# Reading the IacB interface, one nanobody mutant at a time

A tryptophan sits in a loop of the bacterial protein IacB, offering its broad ring to anything that approaches. The same site includes a run of aspartates and a helical stretch carrying two phenylalanines and an arginine. Our binder is a nanobody modelled against this surface.

Target sequence: MTTTQSAVPPNPTPAAGQPSTGPLRTLFCIGVTQDFFAADDALRATVAAAILPAFDRLGERFGVHVLGTLDDDQLMVGATTAWPWTSYILADVPDLQTASAVCGIVRDTPVGDSRLWRYLRIEARVGRPLFFGTN

Starting nanobody: EVQLVESGGGLVQPGGSLRLSCAASGFTFSRSFMGWFRQAPGQEREFVAAIHSNGGNTDYSDSAEGRFTISRDNAKNTVYLQMNSLKPEDTGVYFCARLPHTNSSLLDRVWGQGTQVTVSS

Predicted structure:
């Protein structure tokens, strides 16, 4: 019944009765809102100034391990799925609470008389590493 | 020099249609997000529609959804706004804009000169 072949991906099923000890592979997707498009130059500069420290040192602040970041502004090839995402942070996070807390940055960051969520949206797609494309 | 030139505005009866055009030059149009705003007399400029550089992803204000369609032709460096079922409250000057996004949030927004749309009862 049990296969002994190495065709199985390197992420084995956790042992019964033990919580998973591996990190959660997470893609944070970031985009702008219609209020960001409507903002004047001064307000957009204020938003930009807030973004940098809001997402700085995620490892120290949340215990995540950032694997890479991407802005898709050079070229998009293929069928797109949906606006509004243009920026991405790929990370390993320790648990679902941490993924939620990182998404909470937009609620917790002041911008003018409001919060970053007025101008920036974020969601997390939490999963596991792919079994392909690993080299 | 970045330039945006709107055209296609005019006088139309309620329920009528107009197609606005915006010719762009001076930047890499095929990599830019583009949008339409409008401004009624005595009001602030308001968002109407946006289109992703890929031409397939769009976003609309609540007032435009279902009635207006934004599109683009990257070969002609042109963005369009098809406006159907026009109402008197759609009256205003319509502006084409190059739109920033998260990583380019400091990119200067560029406006065209505007084209007047008047919907008379």
């Amino acid at each position: 019944m049990t296969t002994t072949q190495s065709a199985v991906p390197p992420n084995p099923t956790p042992a019964a009765g033990q919580p998973s000890t591996g990190p959660l592979r997470t893609l944070f997707c970031i985009g702008v809102t219609q209020d960001f498009f409507a903002a004047d130059d001064a307000l957009r500069a204020t938003v930009a100034a807030a973004i940098l420290p809001a997402f700085d040192r995620l490892g120290e602040r949340f215990g995540v391990h950032v694997l890479g970041t991407l802005d898709d502004d050079q070229l998009m090839v293929g069928a797109t799925t949906a606006w509004p995402w243009t920026s991405y942070i790929l990370a390993d996070v320790p648990d679902l609470q941490t993924a939620s807390a990182v998404c909470g940055i937009v609620r917790d960051t002041p911008v003018g008389d409001s919060r970053l969520w007025r101008y920036l949206r974020i969601e997390a797609r939490v999963g596991r590493p792919l079994f392909f494309g690993t080299n | 020099e970045v330039q945006l030139v709107e055209s296609g505005g005019g006088l139309v009866q309620p329920g009528g249609s107009l197609r606005l055009s915006c010719a762009a030059s001076g930047f890499t149009f095929s990599r830019s997000f583009m949008g339409w705003f409008r401004q009624a007399p005595g009001q602030e400029r308001e968002f109407v529609a946006a289109i992703h550089s890929n031409g397939g992803n769009t976003d609309y204000s609540d007032s435009a959804e279902g009635r207006f369609t934004i599109s683009r032709d990257n070969a002609k460096n042109t963005v369009y706004l098809q406006m159907n079922s026009l109402k008197p409250e759609d009256t205003g000057v319509y502006f084409c804009a190059r739109l920033p996004h998260t990583n380019s949030s400091l990119l200067d927004r560029v406006w065209g000169q505007g084209t007047q749309v008047t919907v008379s009862s």

Every structure and binding outcome here is a computer prediction, with nothing measured in the lab. Residues are numbered sequentially along each chain, without an antibody numbering scheme.

At the start, the binder's CDR1 and CDR2 loops meet that tryptophan, W83. Its framework lies against target Q34, F37 and A38, while CDR3 reaches from target D71 to R44. Each mutant is built on the best design so far, the incumbent, and compared with it.

## The W83 loop and the helical face

For N57A, the predicted call is better. In CDR2, N57 touches target A82 and W83; alanine keeps only the W83 contact, and binder F33 gains one with target D73. A methyl group may suit the tryptophan's ring better than a polar amide does. This mutant becomes the incumbent.

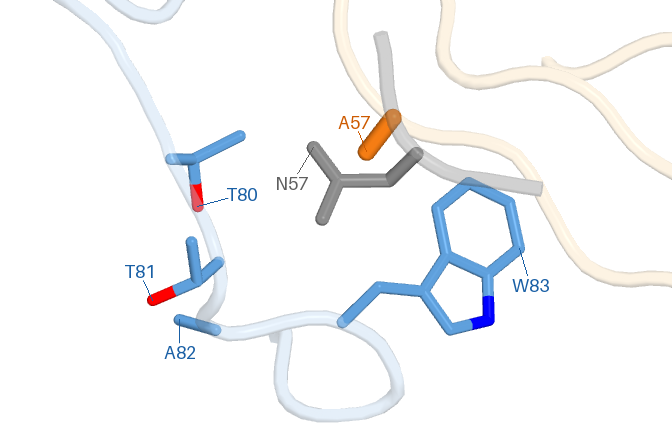
N57A near target A82 and W83, with the old side chain in gray, the new one in orange and target residues in blue. Dashes in these pictures mark polar contacts in a single prediction; the description keeps to bonds found in a majority of the models.

Incorporating H101Y+R109N is predicted to reduce affinity sharply. In CDR3, tyrosine still touches target D73 but lacks histidine's hydrogen bond to it. Asparagine gives up R109's hydrogen bonds to target F37, A39 and D41, perhaps partly for lack of reach. Either substitution could be responsible, and neither is kept.

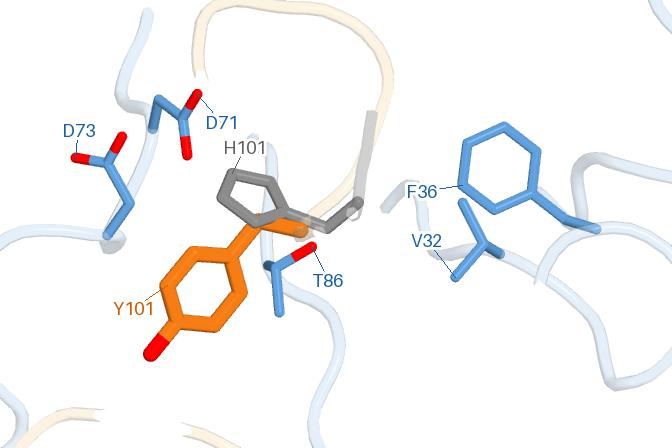
H101Y beside target D71, D73 and T86.

The modelled effect of S105Y+R109I is reduced engagement. Binder S105 touches target F36 and A48 and bonds to R44 through its backbone, whereas tyrosine finds no lasting partner. Isoleucine rests against target F37 and R44, but its side chain cannot donate arginine's hydrogen bonds. The incumbent stays.

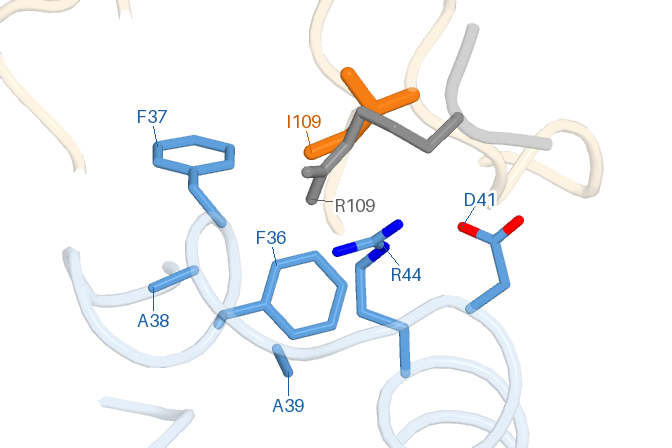
R109I among target F37, A39, D41 and R44.

## Around target Q34, F37 and M76

Against the incumbent, D59L+L99M is predicted to be far weaker. D59 in CDR2 hydrogen-bonds to target Q34, and L99 in CDR3 leans on target F37. Leucine cannot replace that hydrogen bond, but the model cannot place this mutant reliably, so the cause stays open.

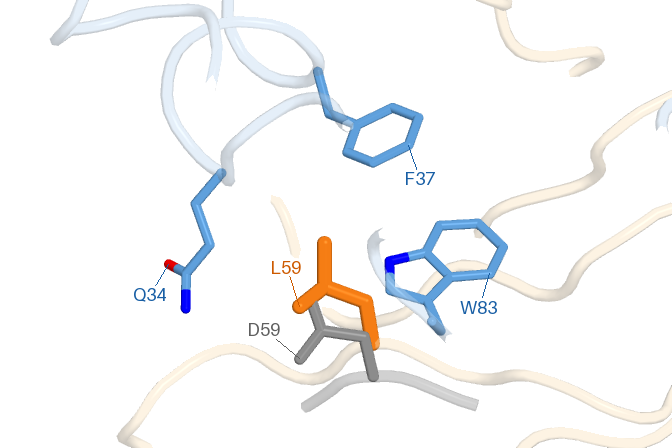
D59L with target Q34, F37 and W83.

Per the model, A50V+P100N probably impairs recognition severely. Binder A50 lies against target F37 and W83, and binder P100 against target F36 and R44. Valine might crowd the aromatic rings, and losing proline might loosen CDR3, though there is no dependable structure to check either idea.

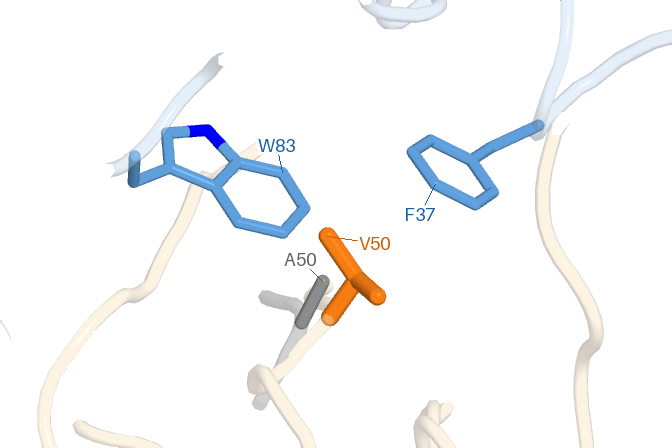
A50V beside target F37 and W83.

For H52N, the computed call is worse. This CDR2 histidine bonds to the backbone of target D72 and touches D73, M76 and W83. Asparagine retains only W83, suggesting that the smaller side chain cannot span those partners in this pose.

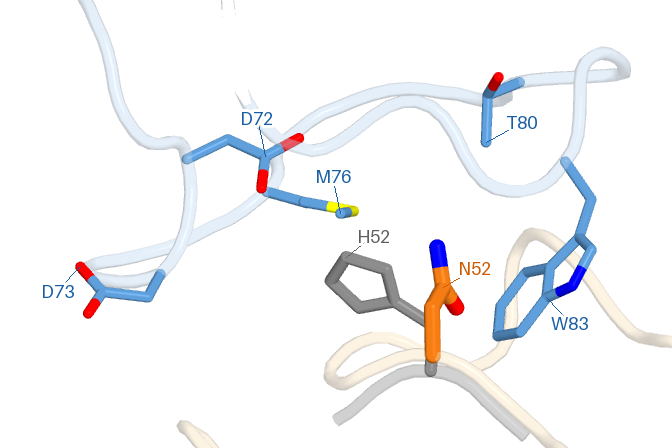
H52N among target D72, D73, M76 and W83.

Incorporating H52T is expected to reduce affinity greatly. Threonine is also shorter than histidine and may likewise miss target D72 in this pose, but its contacts cannot be read from so uncertain a complex. The incumbent still carries N57A alone.

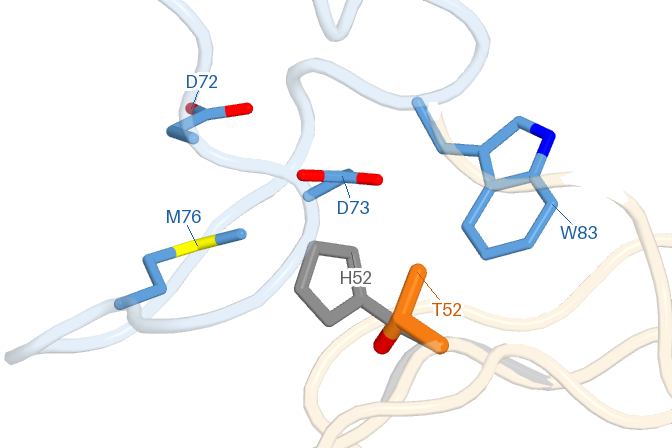
H52T laid onto the earlier design's pose, with target D72, D73, M76 and W83.

The predicted effect of S30Y+L99I is greatly reduced engagement. S30 in CDR1 only brushes target Q74, while binder L99 rests on target F37. Tyrosine adds bulk at the rim, and isoleucine branches closer to the backbone, which might spoil the fit against the ring. Without a trustworthy pose, the blame cannot be assigned.

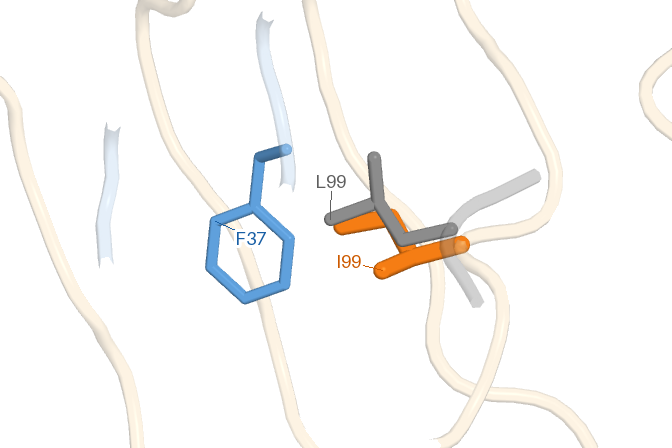
L99I next to target F37.

## Between the aspartate loop and the helices

Against the incumbent, N103L+S105N is predicted to be stronger. In CDR3, N103 hydrogen-bonds to target D71. Leucine instead settles among target I30, I51, S87 and L120, while its backbone bonds to D71 and S87. Binder position 105 leaves target F36, R44 and A48 and only grazes D73.

The pose shifts too: binder R31 gains hydrogen bonds to target Q74, and binder H52 leaves target W83. Burying leucine in a largely hydrophobic pocket may contribute to the gain, although neither substitution is tested alone. Both join the incumbent.

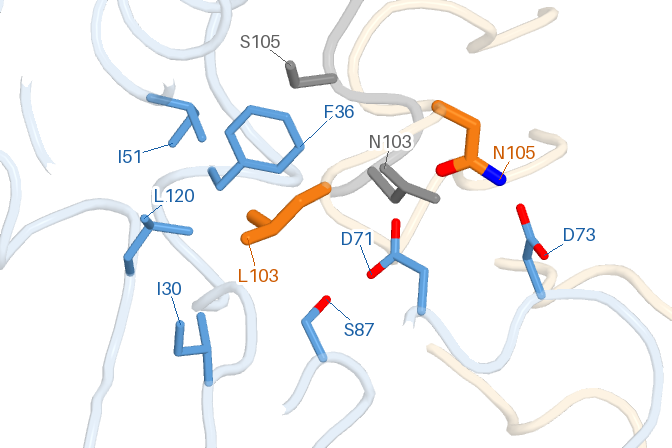
N103L+S105N with target I30, I51, D71, D73, S87 and L120.

Per the model, H52N+N105R probably leaves recognition intact. In the shifted pose, binder H52 touches target M76 and P84, and asparagine keeps M76. Arginine adds a salt bridge to target D73. That bridge may offset a loss at position 52, or histidine may matter less now that it no longer bonds to target D72. The incumbent is unchanged.

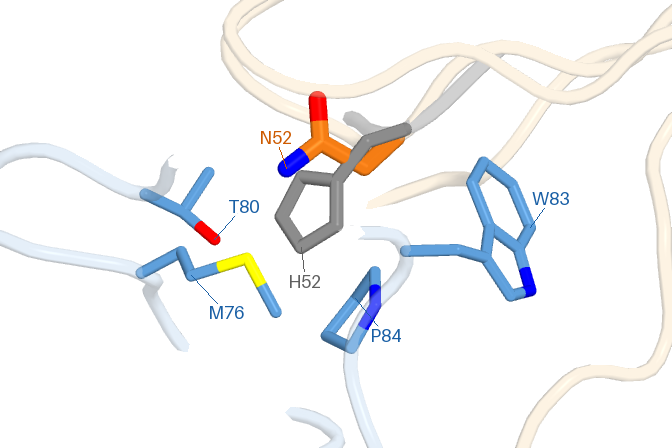
H52N near target M76, T80, W83 and P84.

For L106I+L107I, the modelled call is worse. Both CDR3 leucines lie along the target's helices. Isoleucine at 106 still meets target F36, A48 and I51 but loses a backbone hydrogen bond to R44. At 107, solid contact with target R44, A45 and A48 fades to a light touch on R44 and A48. Since the two amino acids are isomers, shape seems to matter here as well as hydrophobicity.

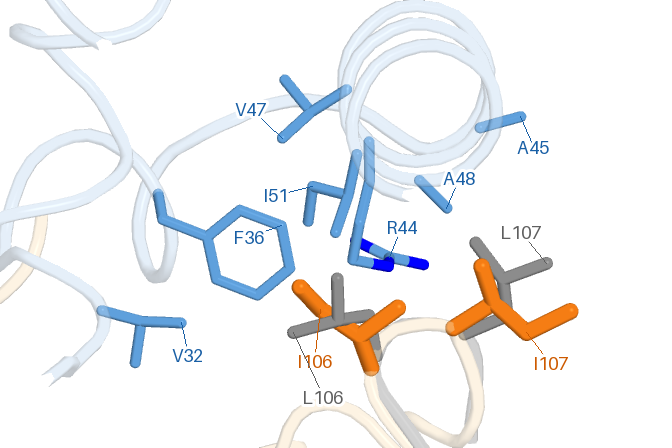
L106I+L107I with target F36, R44, A45, A48 and I51.

Incorporating D59Q+L106F is predicted to cut affinity steeply. Glutamine stays against target W83 but loses aspartate's hydrogen bond to Q34. Phenylalanine reaches further than leucine, adding target V32, V47 and L120, yet the backbone bond to R44 disappears. The extra packing apparently cannot make up for the lost bonds, though the two substitutions cannot be separated.

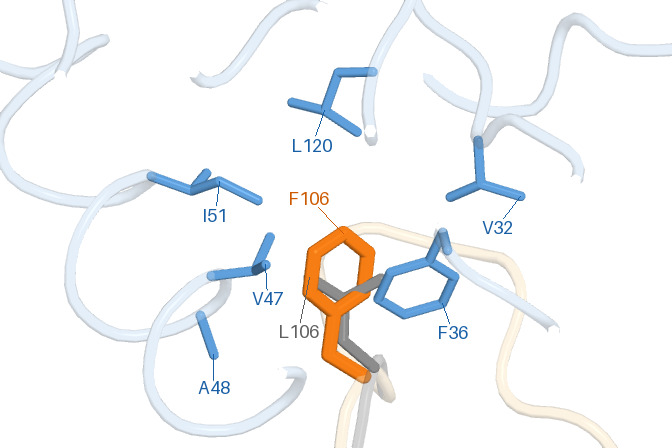
L106F among target V32, F36, V47, A48, I51 and L120.

The computed effect of L106I+D108N is reduced engagement. Isoleucine again loses the backbone bond to target R44, and this time the contact with I51. Binder D108 only skims target R44, and asparagine has no consistent partner. Binder N54 and T102 also lose hydrogen bonds. The recurring loss at 106 hints that leucine helps position this stretch of backbone.

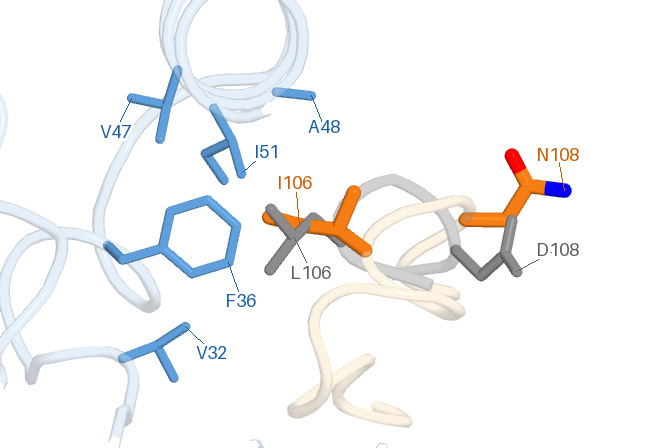
L106I+D108N with target F36, A48 and I51.

## From target D41 to D71

Against the incumbent, T102S+R109Q is predicted to be about equivalent. Serine keeps threonine's hydrogen bond to target D71. Glutamine gives up the salt bridge to target D41 and the bond to A39, but holds the backbone of F37 and gains a bond to R44. Removing a positive charge beside that arginine may balance the losses. Neither substitution is carried forward.

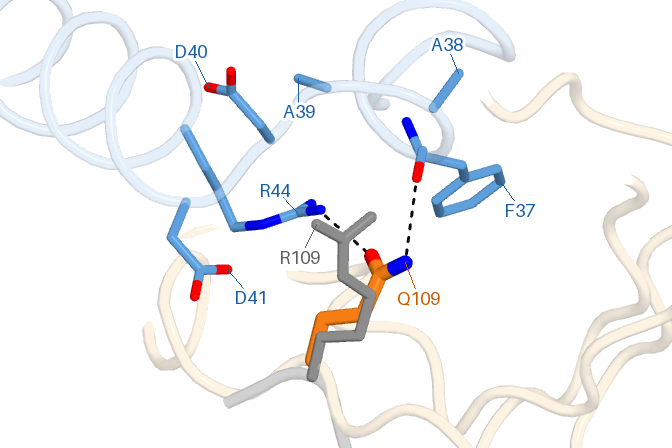
R109Q among target F37, A39, D41 and R44.

Per the model, T102W probably impairs recognition. Tryptophan spreads across target D71, D72, D73 and T86, trading threonine's hydrogen bond to D71 for bonds to D72. Meanwhile, binder H101 loses its backbone bond to target T86, and binder L103 loses target I51. The large ring seems to make its contacts at its neighbours' expense.

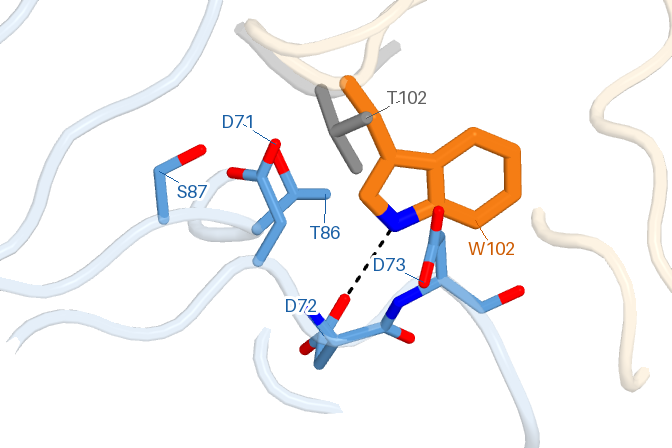
T102W beside target D71, D72, D73 and T86.

For H52T+T102S, the predicted call is better. Threonine at 52 keeps target M76 and P84 and adds W83, while serine at 102 packs less but preserves the bond to D71. Binder N54 gains a hydrogen bond to target T80, and binder H101 one to the backbone of target D72. Both substitutions enter the incumbent.

H52T alone fares very badly in the earlier background, so its effect depends on context. The shifted pose may suit a compact side chain here, although the serine could also play a part.

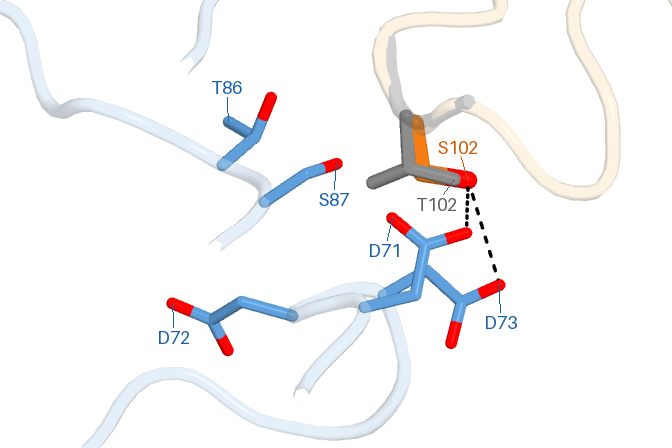
T102S beside target D71, D72, D73 and T86.

## Where CDR1 meets the tryptophan loop

Incorporating F33I+R109I is expected to reduce affinity sharply. F33 in CDR1 spans target M76, W83, P84 and T86, whereas isoleucine reaches only W83. At 109, isoleucine still touches target R44 but forfeits the bonds to F37 and A39 and the salt bridge to D41. Either loss could be costly.

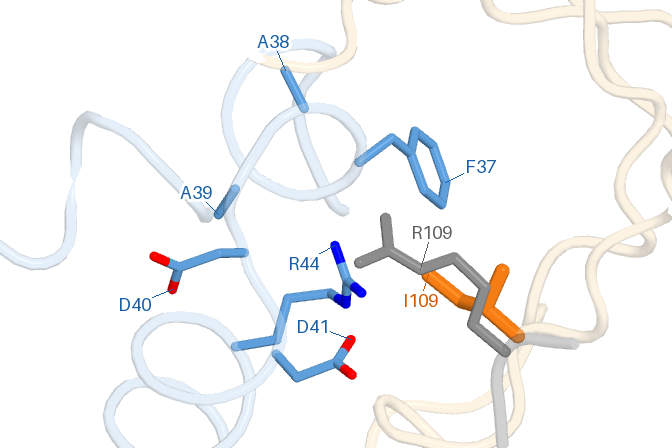
R109I with target F37, A39, D41 and R44.

The modelled effect of F33R+T58I is greatly reduced engagement. Arginine also keeps only target W83, and the bond from binder N54 to target T80 goes. T58 in CDR2 makes just a glancing contact with W83, and isoleucine makes none that persists. Losing the flat aromatic ring looks the likelier cause, though no single mutant confirms it.

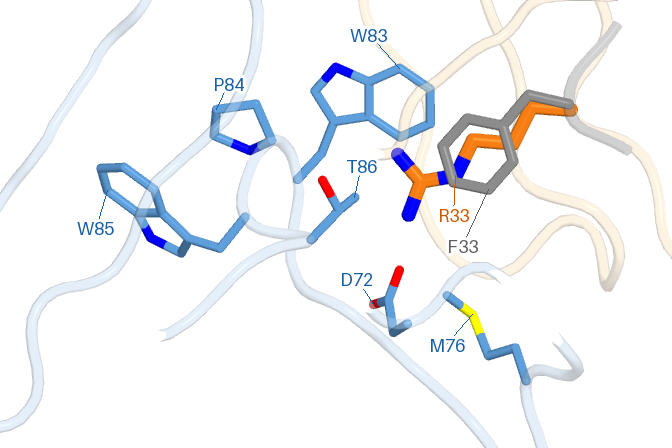
F33R among target M76, W83, P84 and T86.

## What IacB asks of a binder

The best design overall carries H52T+N57A+T102S+N103L+S105N. It is predicted to bind far better than the start, and the model is confident in its interface.

Final nanobody: EVQLVESGGGLVQPGGSLRLSCAASGFTFSRSFMGWFRQAPGQEREFVAAITSNGGATDYSDSAEGRFTISRDNAKNTVYLQMNSLKPEDTGVYFCARLPHSLSNLLDRVWGQGTQVTVSS

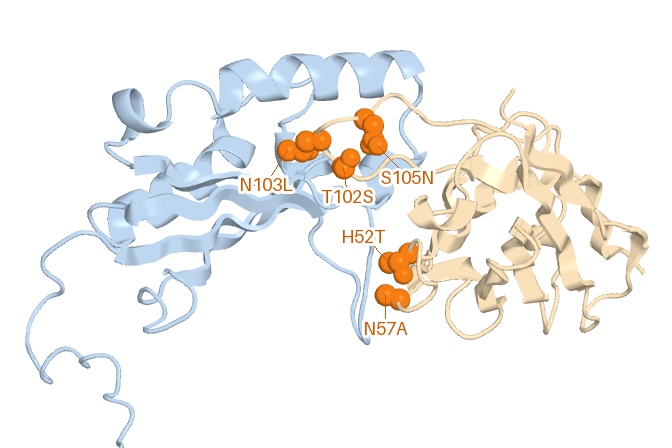
The whole final complex, with the target in pale blue, the binder in pale orange and the side chains that differ from the start as orange spheres.

At the target's W83 loop, the predictions favor phenylalanine at binder position 33, with small side chains nearby: alanine at 50 and 57 and, in the final pose, threonine at 52. They also favor keeping binder D59 to hydrogen-bond with target Q34, and binder L99 against target F37.

In CDR3, they favor leucine at 103 for the pocket around target I30, I51 and L120, and leucines at 106 and 107 along the helices. Position 102 suits a small hydroxyl side chain that bonds to target D71. Position 109 suits a long hydrogen-bond donor, arginine or perhaps glutamine, that reaches the backbone of target F37.

The predictions disfavor tryptophan at 102, along with mutants that replace binder F33, put isoleucine or asparagine at 109, or reshape the leucines at 106 and 107. Most of this evidence comes from paired substitutions, so the lesson for any one position is tentative. Across the site, extra bulk appears to be a poor trade when it costs existing hydrogen bonds.